Nanobody recognition of an archaeal MoaD/ThiS family protein

The target was a MoaD/ThiS family protein from a Candidatus Bathyarchaeota archaeon. Its binding site comprised a hydrophobic patch of strands, neighboring helical segments and charged loops, and the C-terminal tail. All structures and effects on binding described here came from a structure prediction model, and none was measured in a laboratory.

Target sequence: MVKKLERQSKVTVRVKLTGILKGISKKESVTLNFEKPVALKEVIFRLAEMFSSEFKSALIDSELKSPRPNALILLNGKEVGVLPRRLESEVRDGDEIVIIPVTHGG

Starting nanobody: QVQLVESGGGLVQAGGSLRLSCAASGSTFIFAAMGWYRQAPGKQRDFLAVILKDGAPYYADSVKGRFTISRDNAKNTAYLQMNSLKVEDTAVYYCAAYTGRYADEPYWGQGTQVTVSS

Co-folded model of the target and the binder:
Amino acid sequence: MVKKLERQSKVTVRVKLTGILKGISKKESVTLNFEKPVALKEVIFRLAEMFSSEFKSALIDSELKSPRPNALILLNGKEVGVLPRRLESEVRDGDEIVIIPVTHGG
Amino acid sequence: QVQLVESGGGLVQAGGSLRLSCAASGSTFIFAAMGWYRQAPGKQRDFLAVILKDGAPYYADSVKGRFTISRDNAKNTAYLQMNSLKVEDTAVYYCAAYTGRYADEPYWGQGTQVTVSS
Repeated sequence: MVKKLERQSKVTVRVKLTGILKGISKKESVTLNFEKPVALKEVIFRLAEMFSSEFKSALIDSELKSPRPNALILLNGKEVGVLPRRLESEVRDGDEIVIIPVTHGG
Repeated sequence: QVQLVESGGGLVQAGGSLRLSCAASGSTFIFAAMGWYRQAPGKQRDFLAVILKDGAPYYADSVKGRFTISRDNAKNTAYLQMNSLKVEDTAVYYCAAYTGRYADEPYWGQGTQVTVSS
């Protein structure tokens, strides 16, 4: 009997929430599942839709439609700004993302 | 016109301590975050620690417990206290400053060499 092998790997990603995002969501971490590897920005935007509008506004700058003004993002311990693909970096099964919201300065 | 200047690097024996400073000039505002990174020869630049405007720190697992980040907002300066140094901590240490405005990259310093000898 020949088993049919799945060629696309499902992706499970753990996202650690810190600061105000942890407070708004009341969660220290969340787990997201995808049917295949996805870009880091896709994980962030999916996360932004999981909670309240307050959470989304804290994570995503609405004018620039980007998390970069609002948070430092680590993919497996590397800050997105040092990654060659930045937010387009591929997220794979077992990856960890840490989101560190920043306070807007004057 | 923002410039970050790291200082405090040098040669230290394993088990020793160093304190790095990063002074920012040319800025009329307090950065939303300041951080420290390091780069060993042939390696990518690694995140070490970041400290937010309110003083809340975050550390990479590799340095948690040995390194302490702090900042002095009045002086627009960040510090990295490094204790229990190991040979594998040998690297160029870079300061970074994040404005909280949209940008692809933070401001970077030119780096300061830390060499840990056995």

Residues are numbered sequentially along each chain, not by an antibody scheme. Initially, binder F47, V50, L52, Y58 and Y98 covered the patch around target L72, L74 and I100. Binder D46 and E105 formed salt bridges with target K78 and R86, respectively. Each mutant was made from, and compared with, the best design so far.

1. A32→D in CDR1 and Y98→R in CDR3 were together predicted to boost binding, and both were kept. Binder A32 had rested against target V102, whereas the aspartate only grazed target T103. The arginine preserved the tyrosine's packing against target L72 and added a hydrogen bond to the backbone of target R68. Its long aliphatic stem and polar tip plausibly suited the edge of the patch, but neither substitution was tested alone.

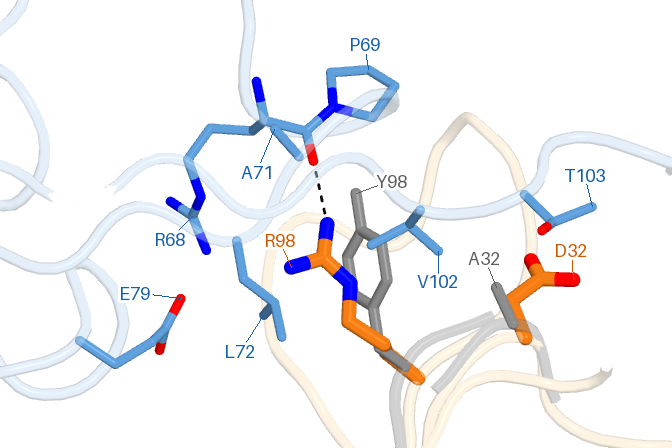
Y98→R and A32→D, with old side chains in gray, new ones in orange, and target residues including R68, L72, V102 and T103 in blue. Each close-up shows one of several predicted models, with close polar atoms joined by dashes; the text counts only contacts that most of the models share.

2. With V50→I in the framework and R101→L in CDR3, computed binding went down. Isoleucine met the same target residues as valine, L72 and I100, while leucine gave up the arginine's faint contact with target L64. Either crowding or the lost charge could have been responsible.

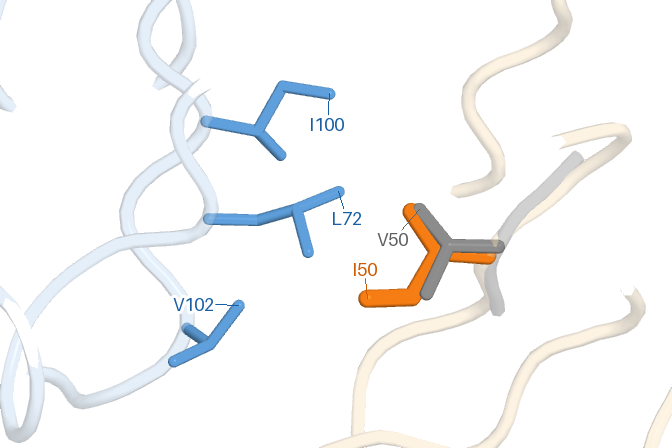
V50→I beside target L72, I100 and V102.

3. Pairing V50→I with Y58→A in CDR2 reduced predicted binding. Both positions still touched target I100, but position 50 lost target L72 and position 58 lost target T18. A backbone hydrogen bond between binder D104 and target R68 also disappeared. Thinner coverage of the patch was a likely cause, though the two contributions could not be separated.

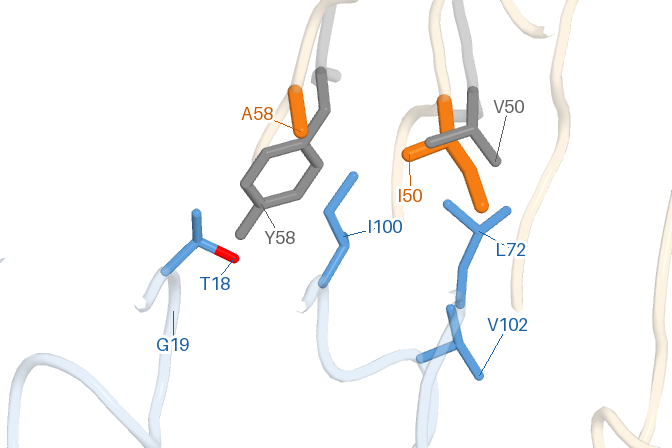
Y58→A and V50→I with target T18, L72 and I100.

4. Y102→D in CDR3 left predicted binding unchanged and was not kept. Neither side chain made a persistent contact with the target, which probably explained the tolerance. New packing between binder Y58 and target V98 brought no evident benefit.

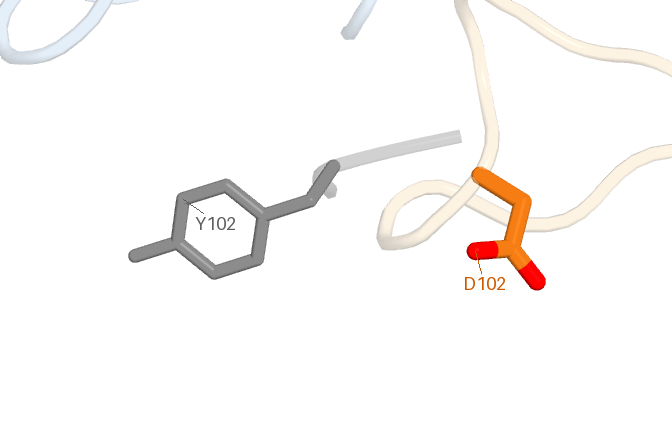
Y102→D, with the old binder laid onto the new pose and no target residue near enough to draw.

5. The CDR3 substitution A103→V was favored by the calculation and carried forward. Alanine had made no lasting contact, but valine reached target R68, and binder R101 settled against target H104. The branched side chain presumably used the nonpolar surface that an arginine offers along its stem.

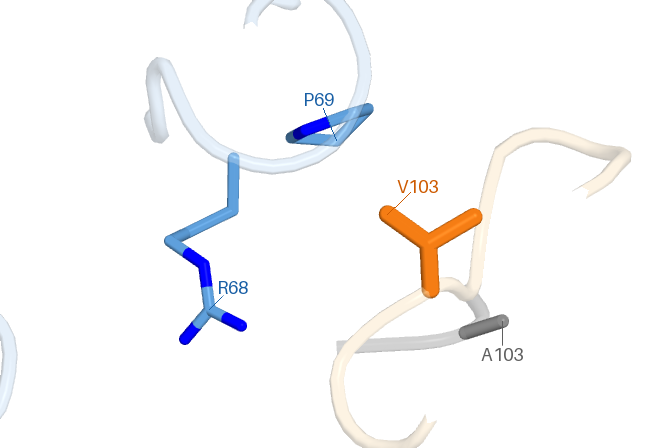
A103→V next to target R68 and P69.

6. The mutant carrying D104→A in CDR3 ranked worse. Alanine packed against target R68, which the aspartate had only brushed. Binder E105 gained a salt bridge to that arginine, and binder L52 reached target V102. However, binder R101 and Y102 came away from target E63 and L64, respectively, losses that may have outweighed the gains.

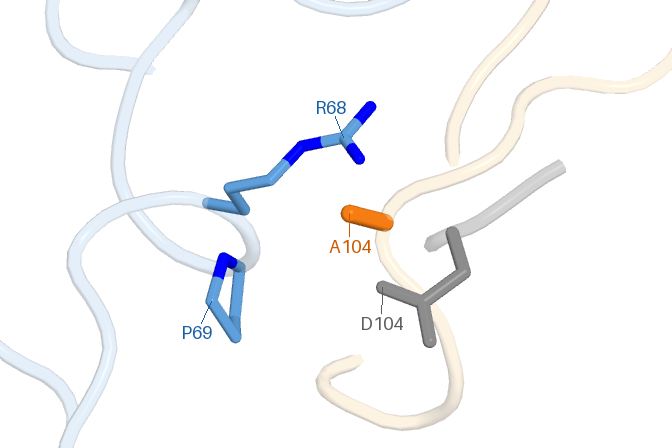
D104→A next to target R68 and P69.

7. Predicted binding was improved by E105→R in CDR3, which joined the best design so far. The salt bridge to target R86 vanished, and the new arginine found no stable partner. Meanwhile, binder R98 gained a hydrogen bond to the backbone of target P69 and packing against target V102. The benefit therefore seemed indirect, perhaps because releasing the salt bridge let the loop seat differently.

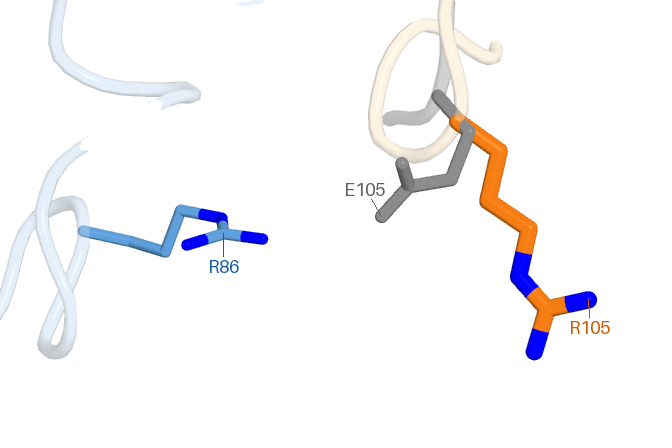
E105→R shown with target R86.

8. G100→N in CDR3 was predicted to diminish binding greatly. Glycine had lightly touched target P69, H104 and G106, and asparagine made similarly faint contacts with target P69, V102 and T103. Around it, binder D32 lost target H104, binder R98 lost target V102, and binder R101 lost its salt bridge to target D61. Glycine's small size or backbone freedom probably helped these neighbors reach their partners.

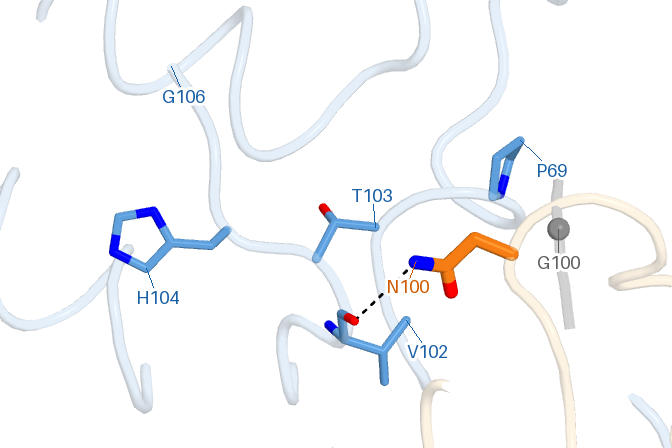
G100→N among target P69, V102, T103, H104 and G106.

9. The combination of D32→E and G100→A was disfavored by the calculation. Position 32 shifted from target H104 to V102, and alanine only skimmed target T103 and H104. Binder R98 exchanged its hydrogen bonds to the target backbone for a salt bridge with target E79. New contacts from binder A33 and V103 apparently did not compensate.

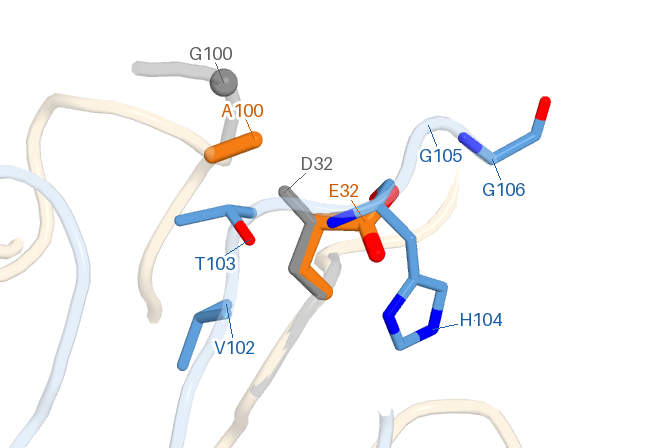
D32→E and G100→A near target V102 through G106, with the old binder laid onto the new pose.

10. Computed binding went down sharply with V103→P. Proline still lay against target R68, but the valine's backbone hydrogen bond to that residue was gone, as was the contact between binder R98 and target V102. Proline lacks an amide hydrogen and restricts the backbone, and either property could have accounted for the loss.

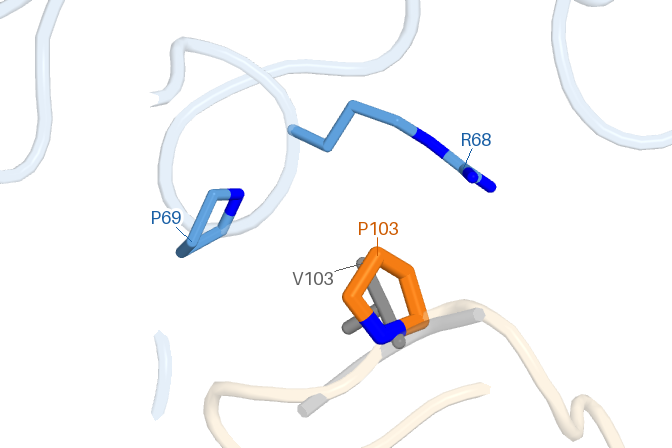
V103→P beside target R68 and P69.

11. On its own, D32→E ranked far worse. Aspartate had packed against target H104, while glutamate made only glancing contact with target V102 and T103. Since the charge was conserved, side-chain length appeared to matter. The penalty had been milder alongside G100→A, for reasons the contacts did not settle.

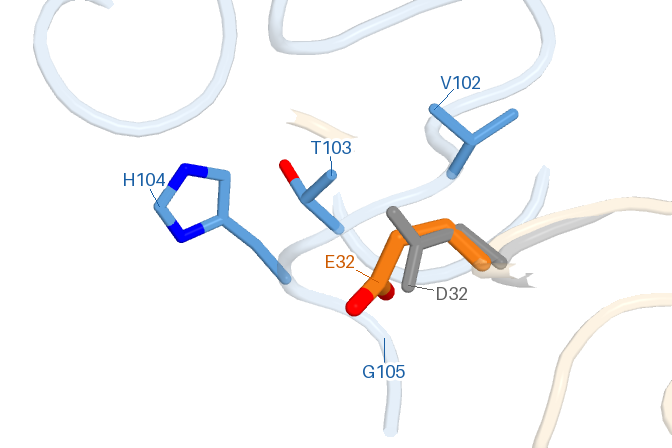
D32→E facing target V102, T103, H104 and G105.

12. D32→L greatly reduced predicted binding. Leucine retained target H104 and added target V102, but binder R98 lost V102 and both hydrogen bonds to the target backbone, pairing with target E79 instead. Leucine may have competed with the arginine for the same surface. Like glutamate, it suggested that this position had little tolerance for a side chain larger than aspartate.

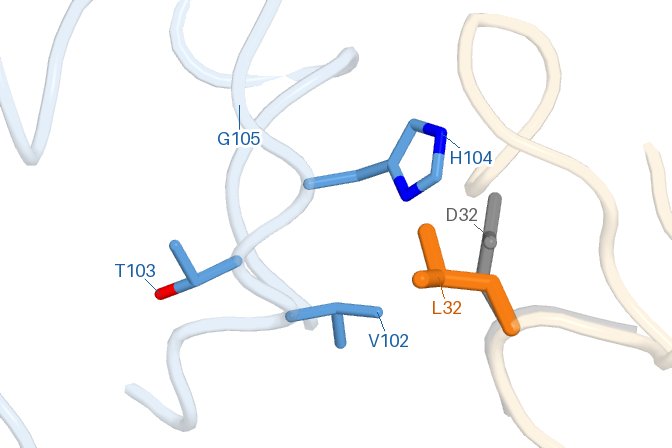
D32→L facing target V102, T103, H104 and G105.

13. The mutant combining L52→Q in CDR2 with G100→V was strongly disfavored by the calculation. Both positions had previously made only marginal contacts. Glutamine now formed hydrogen bonds with target P101 and T103, and valine packed against target V102 and H104. Yet binder R98 lost target P69 and V102, and binder R101 no longer packed against target E63. The resemblance to G100→N pointed to bulk at position 100, although valine was not tested separately.

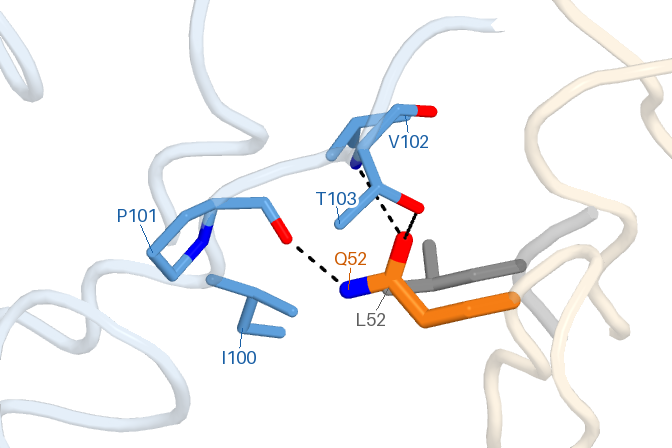
L52→Q alongside target I100, P101, V102 and T103.

14. Together, Y102→N and V103→P were predicted to diminish binding severely. Binder Y102 by now rested on target L64, a contact that asparagine did not keep. Proline again removed the backbone hydrogen bond to target R68, and binder R98 lost target P69 and V102. Because proline alone had caused a large drop, the cost of asparagine remained unclear.

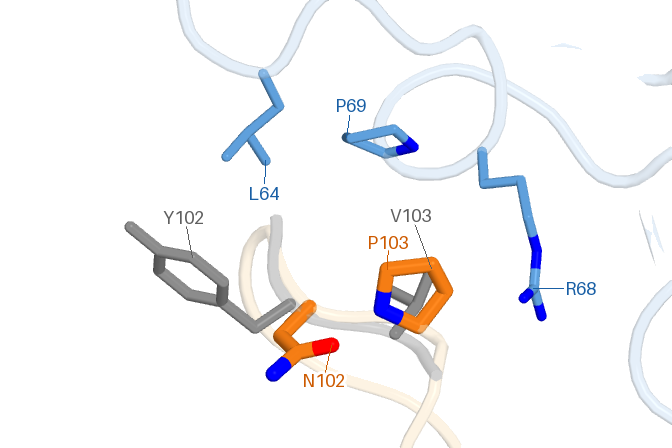
V103→P and Y102→N with target L64, R68 and P69.

15. Predicted binding was essentially unchanged by R101→K, and arginine was retained. Lysine preserved the salt bridges to target D61 and E63 and the contact with target L64, while trading packing against target E63, H104 and G106 for P69. A positive charge on a long side chain seemed more important than its exact shape.

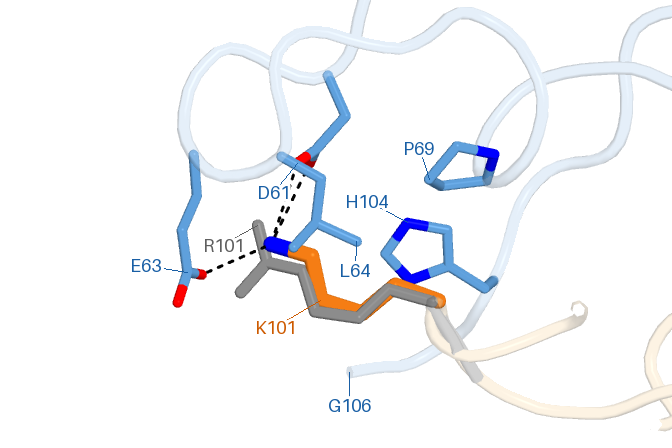
R101→K amid target D61, E63, L64, P69, H104 and G106.

16. With D104→R, computed binding went down. The aspartate's light contact with target R68 disappeared, although binder D32 gained a hydrogen bond to the backbone of target G105 and binder D46 packed against target K78. As alanine had also been disfavored here, a negative charge near target R68 may have helped even without a persistent salt bridge.

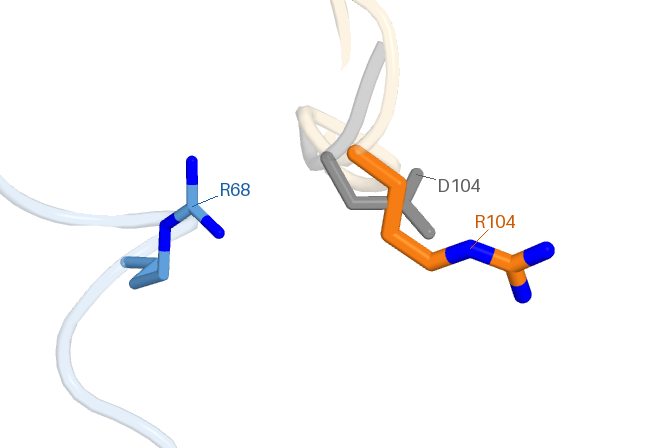
D104→R shown with target R68.

The best design overall was mutant 7, which carried A32→D, Y98→R, A103→V and E105→R. It ranked far better than the starting nanobody, and its interface was predicted with confidence.

Final nanobody: QVQLVESGGGLVQAGGSLRLSCAASGSTFIFDAMGWYRQAPGKQRDFLAVILKDGAPYYADSVKGRFTISRDNAKNTAYLQMNSLKVEDTAVYYCAARTGRYVDRPYWGQGTQVTVSS

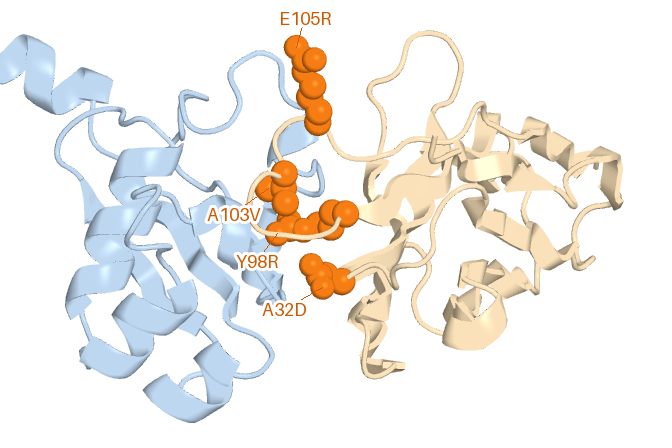
The final complex, with the target in pale blue, the binder in pale orange, and side chains that differ from the start as orange spheres.

The predictions favored a binder that covered target L72, L74 and I100 with hydrophobic side chains at positions 47, 50 and 58, flanked by binder D46 paired with target K78. In CDR3, they favored arginine at 98, bonded to the backbone of target R68 and P69, and arginine or lysine at 101, facing acidic target D61 and E63. Valine at binder position 103 supplied both packing and a backbone hydrogen bond. Aspartate was preferred at binder positions 32 and 104, glycine at 100, and arginine over glutamate at 105.

The calculations argued against proline at binder position 103, larger side chains at 32 or 100, and removal of the acid at 104. Additional contacts were no guarantee of better predicted binding, particularly when they came at the expense of those made by binder R98 and R101.